A lone tryptophan is the only aromatic residue in this site on an HTH deoR-type domain-containing protein from Streptomyces. It sits in a loop, among helices that expose both alanines and charged side chains. The binder is an antibody Fv.

Target sequence: MTAVAALVARQRQQADRQAALLAAIQAGPHGRWKSGRAVRVLRDAGHHPVSPGTASRDLQALVVAGHLIRHGTPGCTWYEPKAVTQ

Starting binder: VH: EVKLQESGPSLVKPSQTLSLTCSVTGDFGEYAIWSWIRQFPGNRLEYMGFVYYGDTTKYNPSLKSRISITRDTSKNQYYLDLNSVTTEDTAVYYCANTSRHYWGQGTTVTVSS VL: DIELTQSPATLSVTPGNSVSISCRASQSLQFNELLQLLFWYQQKSHESPRLLIKYADELMSGIPSRFSGSGSGTDFTLSINSVETEDLAVYFCQQQKNAILTFGGGTKLEIK

Predicted starting complex, target first:
Amino acid sequence: MTAVAALVARQRQQADRQAALLAAIQAGPHGRWKSGRAVRVLRDAGHHPVSPGTASRDLQALVVAGHLIRHGTPGCTWYEPKAVTQ
Amino acid sequence: EVKLQESGPSLVKPSQTLSLTCSVTGDFGEYAIWSWIRQFPGNRLEYMGFVYYGDTTKYNPSLKSRISITRDTSKNQYYLDLNSVTTEDTAVYYCANTSRHYWGQGTTVTVSS
Amino acid sequence: DIELTQSPATLSVTPGNSVSISCRASQSLQFNELLQLLFWYQQKSHESPRLLIKYADELMSGIPSRFSGSGSGTDFTLSINSVETEDLAVYFCQQQKNAILTFGGGTKLEIK
């Protein structure tokens, strides 16, 4: 596997996790999403192992992509789905 | 080893309730999303809905509140109830975990007098 | 609700030739710069659907390399280079952008 192919594969694995996480957030139940809940969701979607830090970065990536809204202060961060217009 | 198996009656009369069970072997965890999907004669697939953590459900609006999807996690079983069936509900019914891409074998249900 | 329009409904092909199947979505299936939330399934007679391609272009393990996927946004294509007789099946696109999933109407591939 070339270095470019390995980078693309890693980026796709990250995106795969984030897509699975968003699907679970969209399924509900509603409420505050934090890294601990995200870890359990990703584990049950077949993404093992996933650390709380990795899950936190995945939630942040969903904010950057426009799917979530981030709330709170450093050390007390939580997320909710952005309202779907369609 | 993971296995999804649908079970229930193969023949249901019009106006009755169609009730199916999905029995799951293997541990998918409590945050797994369990879906029901049906396939009509002529191959068209229709996503019916799911049950999820906390008994949260969402249903295809086309089923007009005729549908109920429930679960018994202690038995690792997931249930479909479809009320007031007509011959147009004749289909193969699948349970699935679509996030992990597992589908059951399907069970054929005919709605006929 | 996201509608998927698949075309053609039926394809008839001689083994060794190539085919393409179109899937058009009523709204964009883009998740991010890397992924489209569009999936391709193959269903052979008397079997449940089998995932061929996830995220529009990522071939699943064990699927022959003659299968490929492309497209983004609302327009997607499944391609089969050098069709083999074992490829006789119905092919479906599926979206997973919304919680209520939807499928294309299917394309029946017939082998001459």

All structures here are computed, and every statement about binding comes from a prediction of the interface, with nothing measured. Numbering is sequential along each chain. Binder residues carry VH or VL, and residues without a prefix belong to the target. Each variant is built on the running best, initially the starting design.

## VH A32P/VL L34Q

VH A32, in CDR-H1, only grazes D44. VL L34, in CDR-L1, rests on Q11 and has a backbone hydrogen bond with R12. Once this variant is considered, binding is expected to fall sharply relative to the running best. No reliable complex emerges. Proline may distort its loop, or glutamine may be too polar for the leucine's place, but the effects cannot be separated.

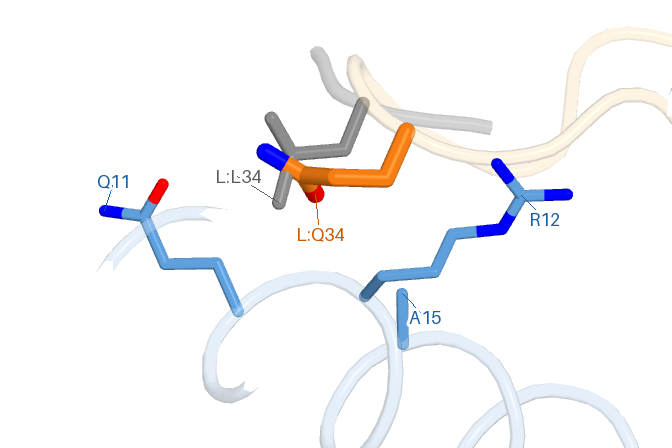
VL L34Q beside Q11, R12 and A15, with the old side chain gray, the new one orange and target residues blue. Dashes in these pictures mark polar contacts in a single prediction; the text counts only contacts that most of the models share.

## VH Y52Q/VL D57V

VH Y52, in CDR-H2, covers A27, G28 and P29, while VL D57, in CDR-L2, forms a salt bridge with R12. For this variant, binding probably deteriorates severely. The model cannot place the antibody with confidence. An aromatic surface and a charge pair disappear together, and either loss could be responsible.

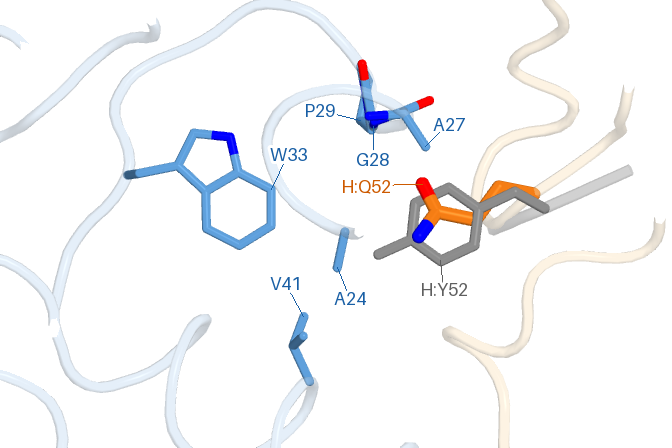
VH Y52Q with A24, A27, G28, P29, W33 and V41.

## VH I33T/T56V

VH I33, in CDR-H1, lightly touches A23, A24 and A27. VH T56, in CDR-H2, brushes A27, G28 and P29. From what the model says, the pair likely diminishes binding. VH V56 settles against G28 and P29, but VH T33 has no lasting contact. A smaller, polar residue may cover the alanines poorly, though the valine could also be at fault.

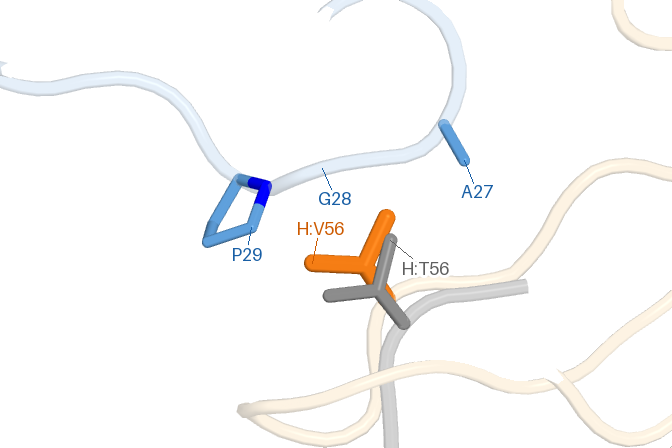
VH T56V with A27, G28 and P29.

## VL Q27P

VL Q27, in CDR-L1, makes no persistent contact with the target. The proline variant is predicted to bind about as well as the running best. The proline just reaches Q86, and VH R100 gains a hydrogen bond to the D44 backbone. The position appears peripheral, and the substitution is not kept.

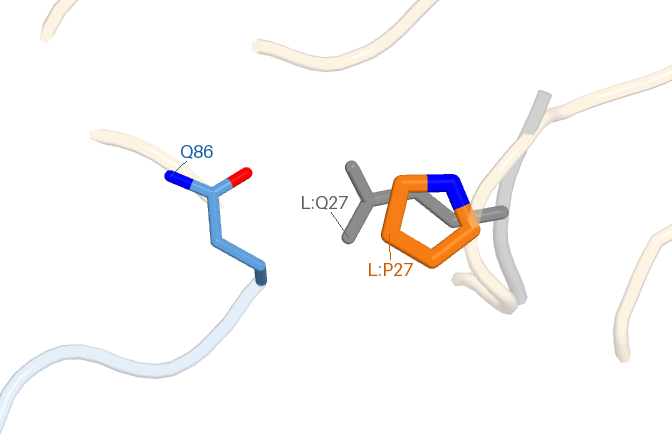
VL Q27P with Q86.

## VH D55G

VH D55 lies in CDR-H2 without engaging the target. With glycine there, binding is expected to stay level with the running best. Glycine makes no contact either, although VH Y52 now reaches A24. The carboxylate seems to contribute little, and the starting design remains the running best.

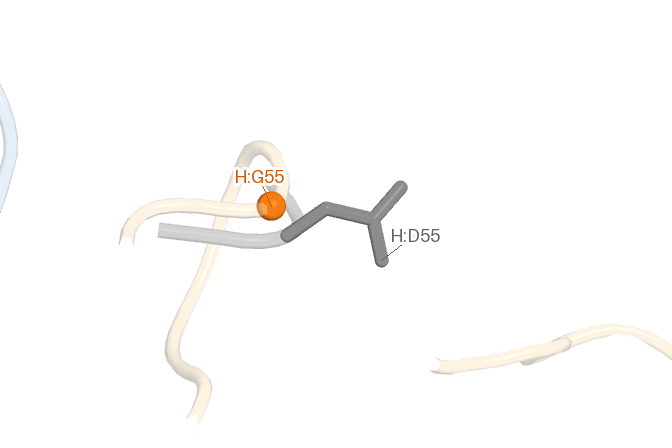
VH D55G, with no target residue near enough to draw.

## VH E30R

VH E30, in CDR-H1, has a backbone hydrogen bond with D44. For the arginine variant, binding probably deteriorates. Arginine only skims D44. VH I33 gains contact with A27, but VL L34 loses its hydrogen bond with R12. A positive charge might seem a match for D44, yet R40 lies on the same helix and may repel it.

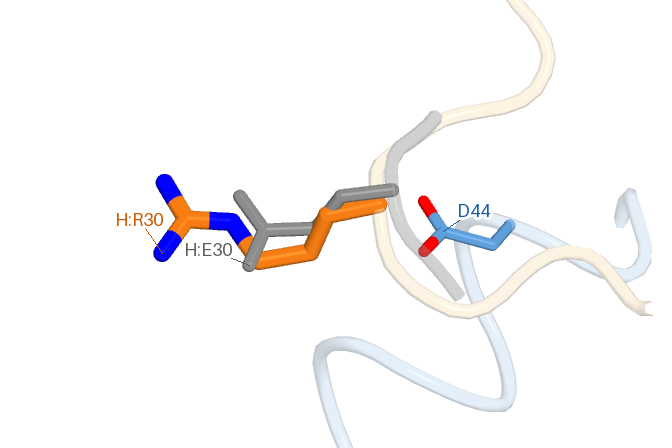
VH E30R with D44.

## VL F31R

VL F31, in CDR-L1, nestles among Q18, A19, L22 and L62. According to the model, arginine here likely diminishes binding greatly. It keeps only faint contact with A19 and L22. VL L34 picks up A15, but both its hydrogen bond with R12 and the salt bridge from VL E58 to R12 are lost. This largely hydrophobic patch probably suits a ring far better than a charged group that is costly to strip of water.

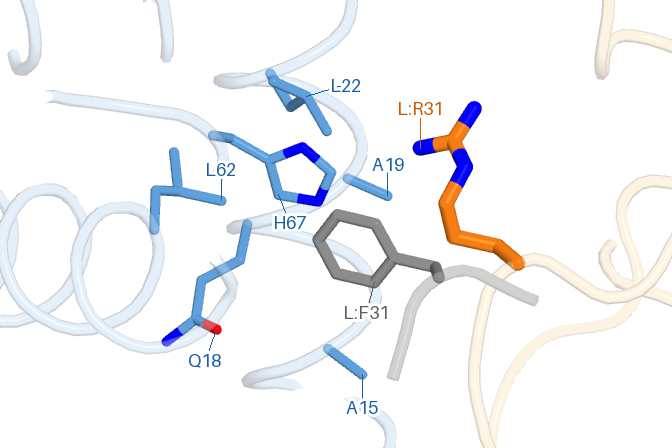
VL F31R with A15, Q18, A19, L22, L62 and H67.

## VH E30K/VL L34S

VH E30 has its backbone hydrogen bond with D44, and VL L34 has one with R12 while leaning on Q11. This variant is predicted to be a much weaker binder than the running best. It yields no dependable structure of the complex. Both substitutions echo earlier setbacks, a cation at VH 30 and a polar residue at VL 34, but neither is isolated.

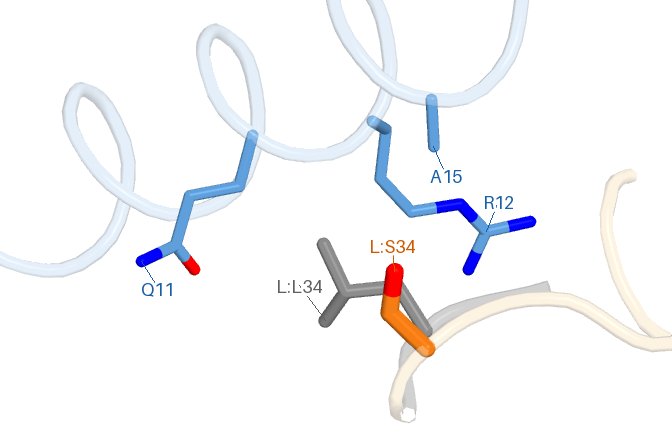
VL L34S with Q11, R12 and A15.

## VL L34F

The side chain of VL L34 rests on Q11, alongside the backbone hydrogen bond with R12. Once the phenylalanine variant is considered, binding is expected to increase. The ring lies against both Q11 and R12, the hydrogen bond persists, and VH T56 closes onto G28. Glutamine and arginine have nonpolar stems beneath their polar tips, which a broad ring probably covers better than leucine. This variant becomes the running best.

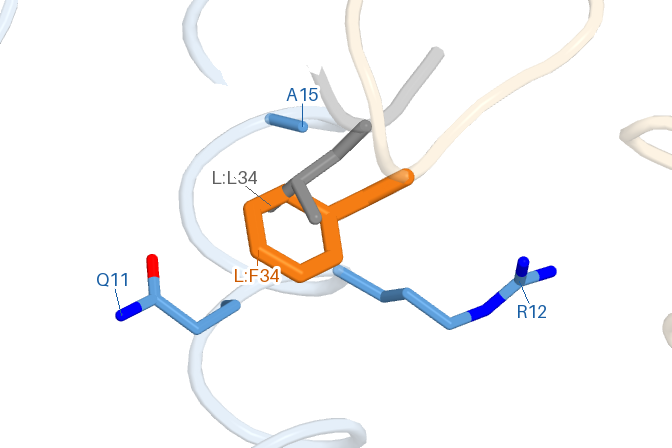
VL L34F with Q11, R12 and A15.

## VH Y52G/VL F34M

VH Y52 now spans A24, A27, G28 and P29, and VL F34 covers Q11 and R12. For this variant, binding probably deteriorates. Methionine preserves the phenylalanine's contacts and adds A15, whereas glycine retains only a slight touch on A27. VH K58 also loses its hydrogen bond to the Q26 backbone. The missing tyrosine ring is the likelier cause, although the pairing leaves this unproven.

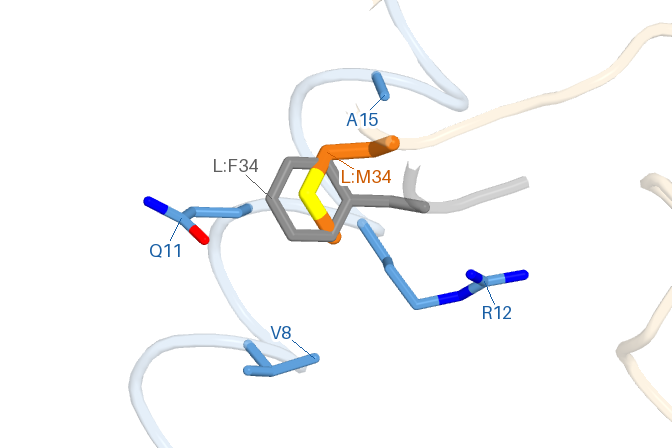
VL F34M with V8, Q11, R12 and A15.

## VH T56V

VH T56, which now sits against G28, is replaced on its own. From what the model says, valine likely diminishes binding. The contact shifts to P29, which does not by itself explain the result. Valine resembles threonine in shape but lacks its hydroxyl, so a polar group may be useful beside this loop's backbone. That would also fit the earlier VH I33T/T56V result.

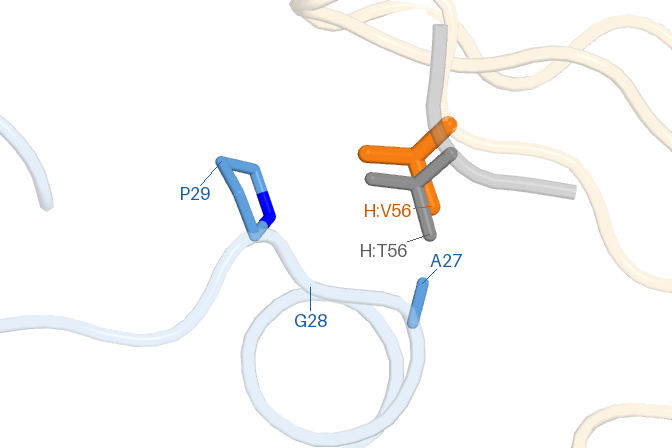
VH T56V with A27, G28 and P29.

## VH Y31F/VL E58Q

VH Y31, in CDR-H1, lies along R37, R40, V41 and D44, with a backbone hydrogen bond to D44. VL E58, in CDR-L2, forms a salt bridge with R12. This variant is predicted to be a stronger binder than the running best, and both substitutions are carried forward.

VH F31 keeps the tyrosine's contacts and adds W33, while VL Q58 only brushes R12 and D16. VH E30 gains a salt bridge with R40, VH Y52 a hydrogen bond to the A24 backbone, and VH Y53 contact with R37. VH K58 releases Q26. Losing the hydroxyl may let the ring sit closer to the tryptophan, or losing the acid may ease repulsion from D16, so neither substitution can take the credit alone.

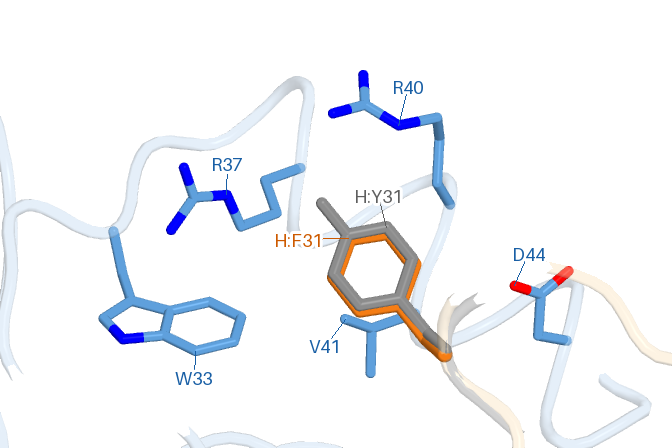
VH Y31F with W33, R37, R40, V41 and D44.

## VL L37D

VL L37, in CDR-L1, makes only glancing contact with A19. With aspartate in its place, binding is expected to decrease steeply. The aspartate does not engage the target. VH R100 gains hydrogen bonds to the R43 and D44 backbones, and VL F31 gains L22. However, VL F34 slips off R12, and VH T56 loses P29 and a hydrogen bond it has acquired to the A27 backbone. Such scattered changes suggest that the leucine supports the loop's shape, or that a charge is poorly tolerated there.

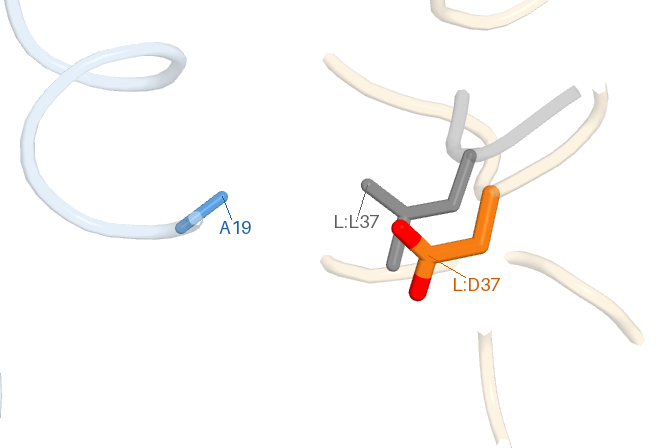
VL L37D with A19.

## VL A99L

VL A99, in CDR-L3, has no stable contact with the target. For the leucine variant, binding probably improves. Leucine reaches A23, Q26 and A27 near the end of a helix. It seems to bridge a gap that alanine is too short to cross, burying nonpolar surface at no cost to other contacts. The substitution joins the running best.

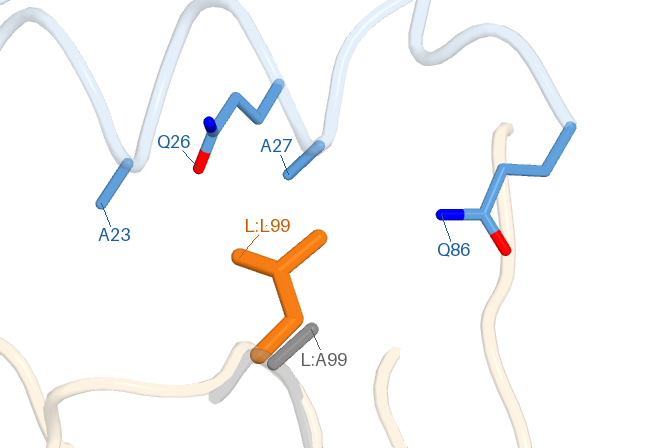
VL A99L with A23, Q26, A27 and Q86.

## VH R100G

VH R100, in CDR-H3, lies over A45 and G46. The model indicates that glycine likely diminishes binding. It leaves the target untouched, and contacts lapse between VH F31 and W33, VL F31 and A15, and VL L99 and A23. The long arginine side chain may cover this helix end and steady the whole pose, while glycine may also loosen the loop.

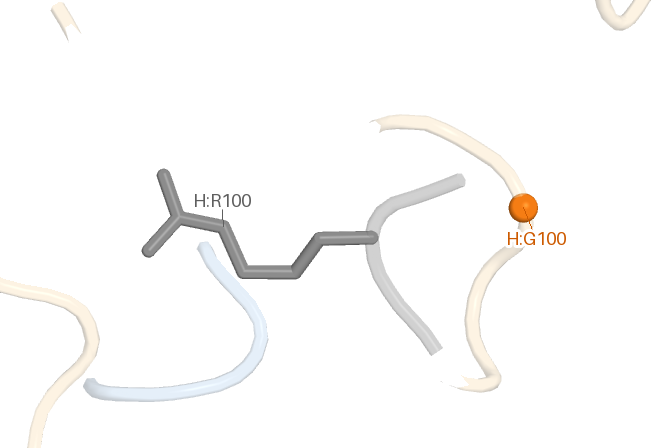
VH R100G, with the old binder laid onto the new pose and no target residue near enough to draw.

## VH Y52F

VH Y52 rests on A24, A27 and G28. The phenylalanine variant is predicted to be essentially no different from the running best in binding. Its ring covers the same residues, although VH F31 loses touch with W33. The ring therefore seems to matter more than the hydroxyl. Tyrosine is retained.

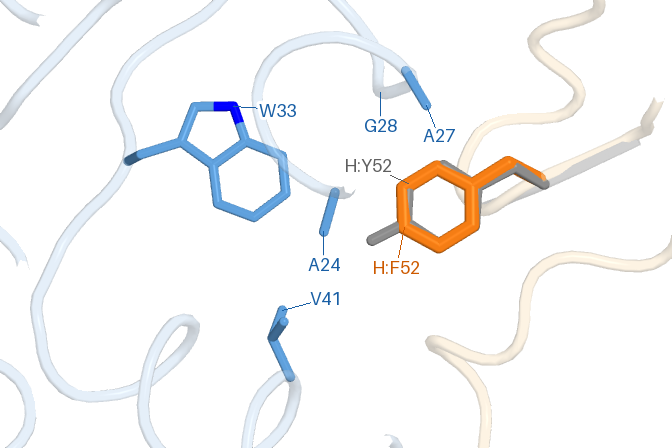
VH Y52F with A24, A27, G28, W33 and V41.

## VH S99D/VL L35N

VH S99, in CDR-H3, just meets A45, and VL L35, in CDR-L1, presses against A15 and D16. Once this variant is considered, binding is expected to decrease. Aspartate lies against A45, and asparagine keeps A15 while hydrogen bonding to D16. VH R100 trades A45 for hydrogen bonds to the R43 and D44 backbones. VL F31 trades A15 for L22, and VH F31 loses W33. The new polar bonds may not repay the cost of burying polar groups against alanines, though either substitution could dominate.

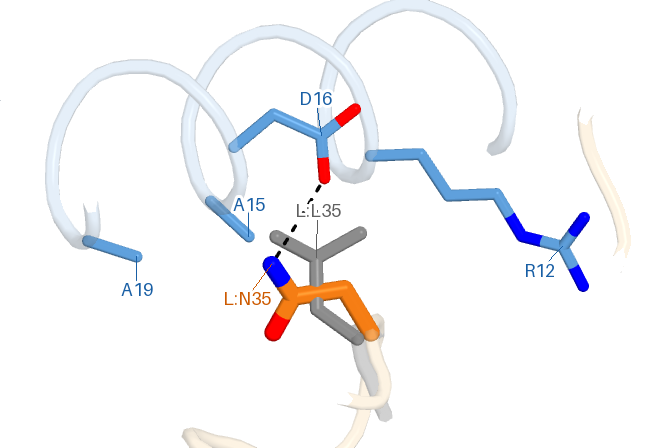
VL L35N with R12, A15, D16 and A19.

## VH Y52R/R100D

VH Y52 covers A24, A27 and G28, and VH R100 covers A45 and G46. For this variant, binding probably deteriorates drastically. No trustworthy pose is found. Arginine may fit the alanine surface badly, and aspartate is both short and liable to repulsion from D44. Their separate effects are unknown.

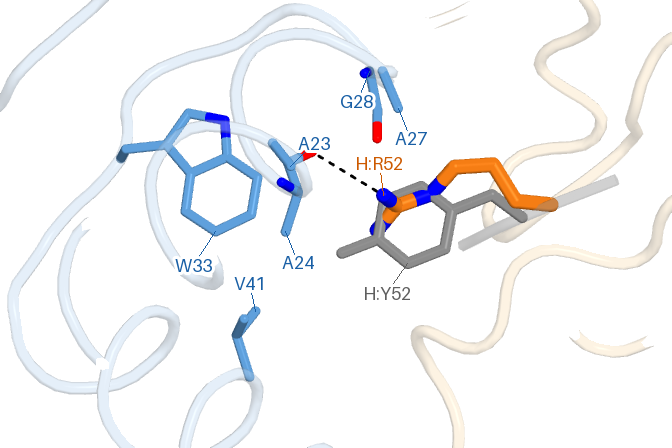
VH Y52R with A23, A24, A27, G28, W33 and V41.

## The resulting design and the site

The best design overall carries VH Y31F and VL L34F/E58Q/A99L. It is predicted to bind far better than the starting design, with a confidently modelled interface.

Final binder: VH: EVKLQESGPSLVKPSQTLSLTCSVTGDFGEFAIWSWIRQFPGNRLEYMGFVYYGDTTKYNPSLKSRISITRDTSKNQYYLDLNSVTTEDTAVYYCANTSRHYWGQGTTVTVSS VL: DIELTQSPATLSVTPGNSVSISCRASQSLQFNEFLQLLFWYQQKSHESPRLLIKYADQLMSGIPSRFSGSGSGTDFTLSINSVETEDLAVYFCQQQKNLILTFGGGTKLEIK

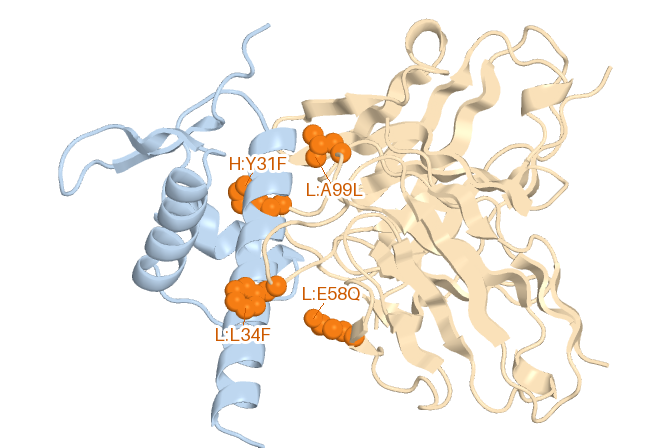
The whole final complex, with the target pale blue, the binder pale orange and side chains that differ from the start as orange spheres.

The predictions favor broad nonpolar side chains against this target's helices. VL 31 suits phenylalanine on the patch around A19 and L62, and VL 34 suits phenylalanine across Q11 and R12. VL 99 benefits from leucine's reach to A23, Q26 and A27. VH 52 accepts tyrosine or phenylalanine over A24, A27 and G28. Phenylalanine at VH 31 fits between W33 and the helix bearing R37 to D44, although its benefit is seen only together with VL E58Q.

Selected polar residues complete the modelled interface. VH E30 pairs with R40, VL D57 pairs with R12, and VL Y55 hydrogen bonds to D16, though of these only VH 30 is varied alone. Threonine is preferred to valine at VH 56, beside the A27 backbone, and arginine to glycine at VH 100, over A45 and G46.

The predictions disfavor arginine at VH 30 or VL 31 and aspartate at VL 37. Paired substitutions also argue, less conclusively, against polar residues at VL 34 or VL 35 and against removing the ring at VH 52. Overall, they favor covering the target's nonpolar surfaces over adding hydrogen bonds at the expense of that cover.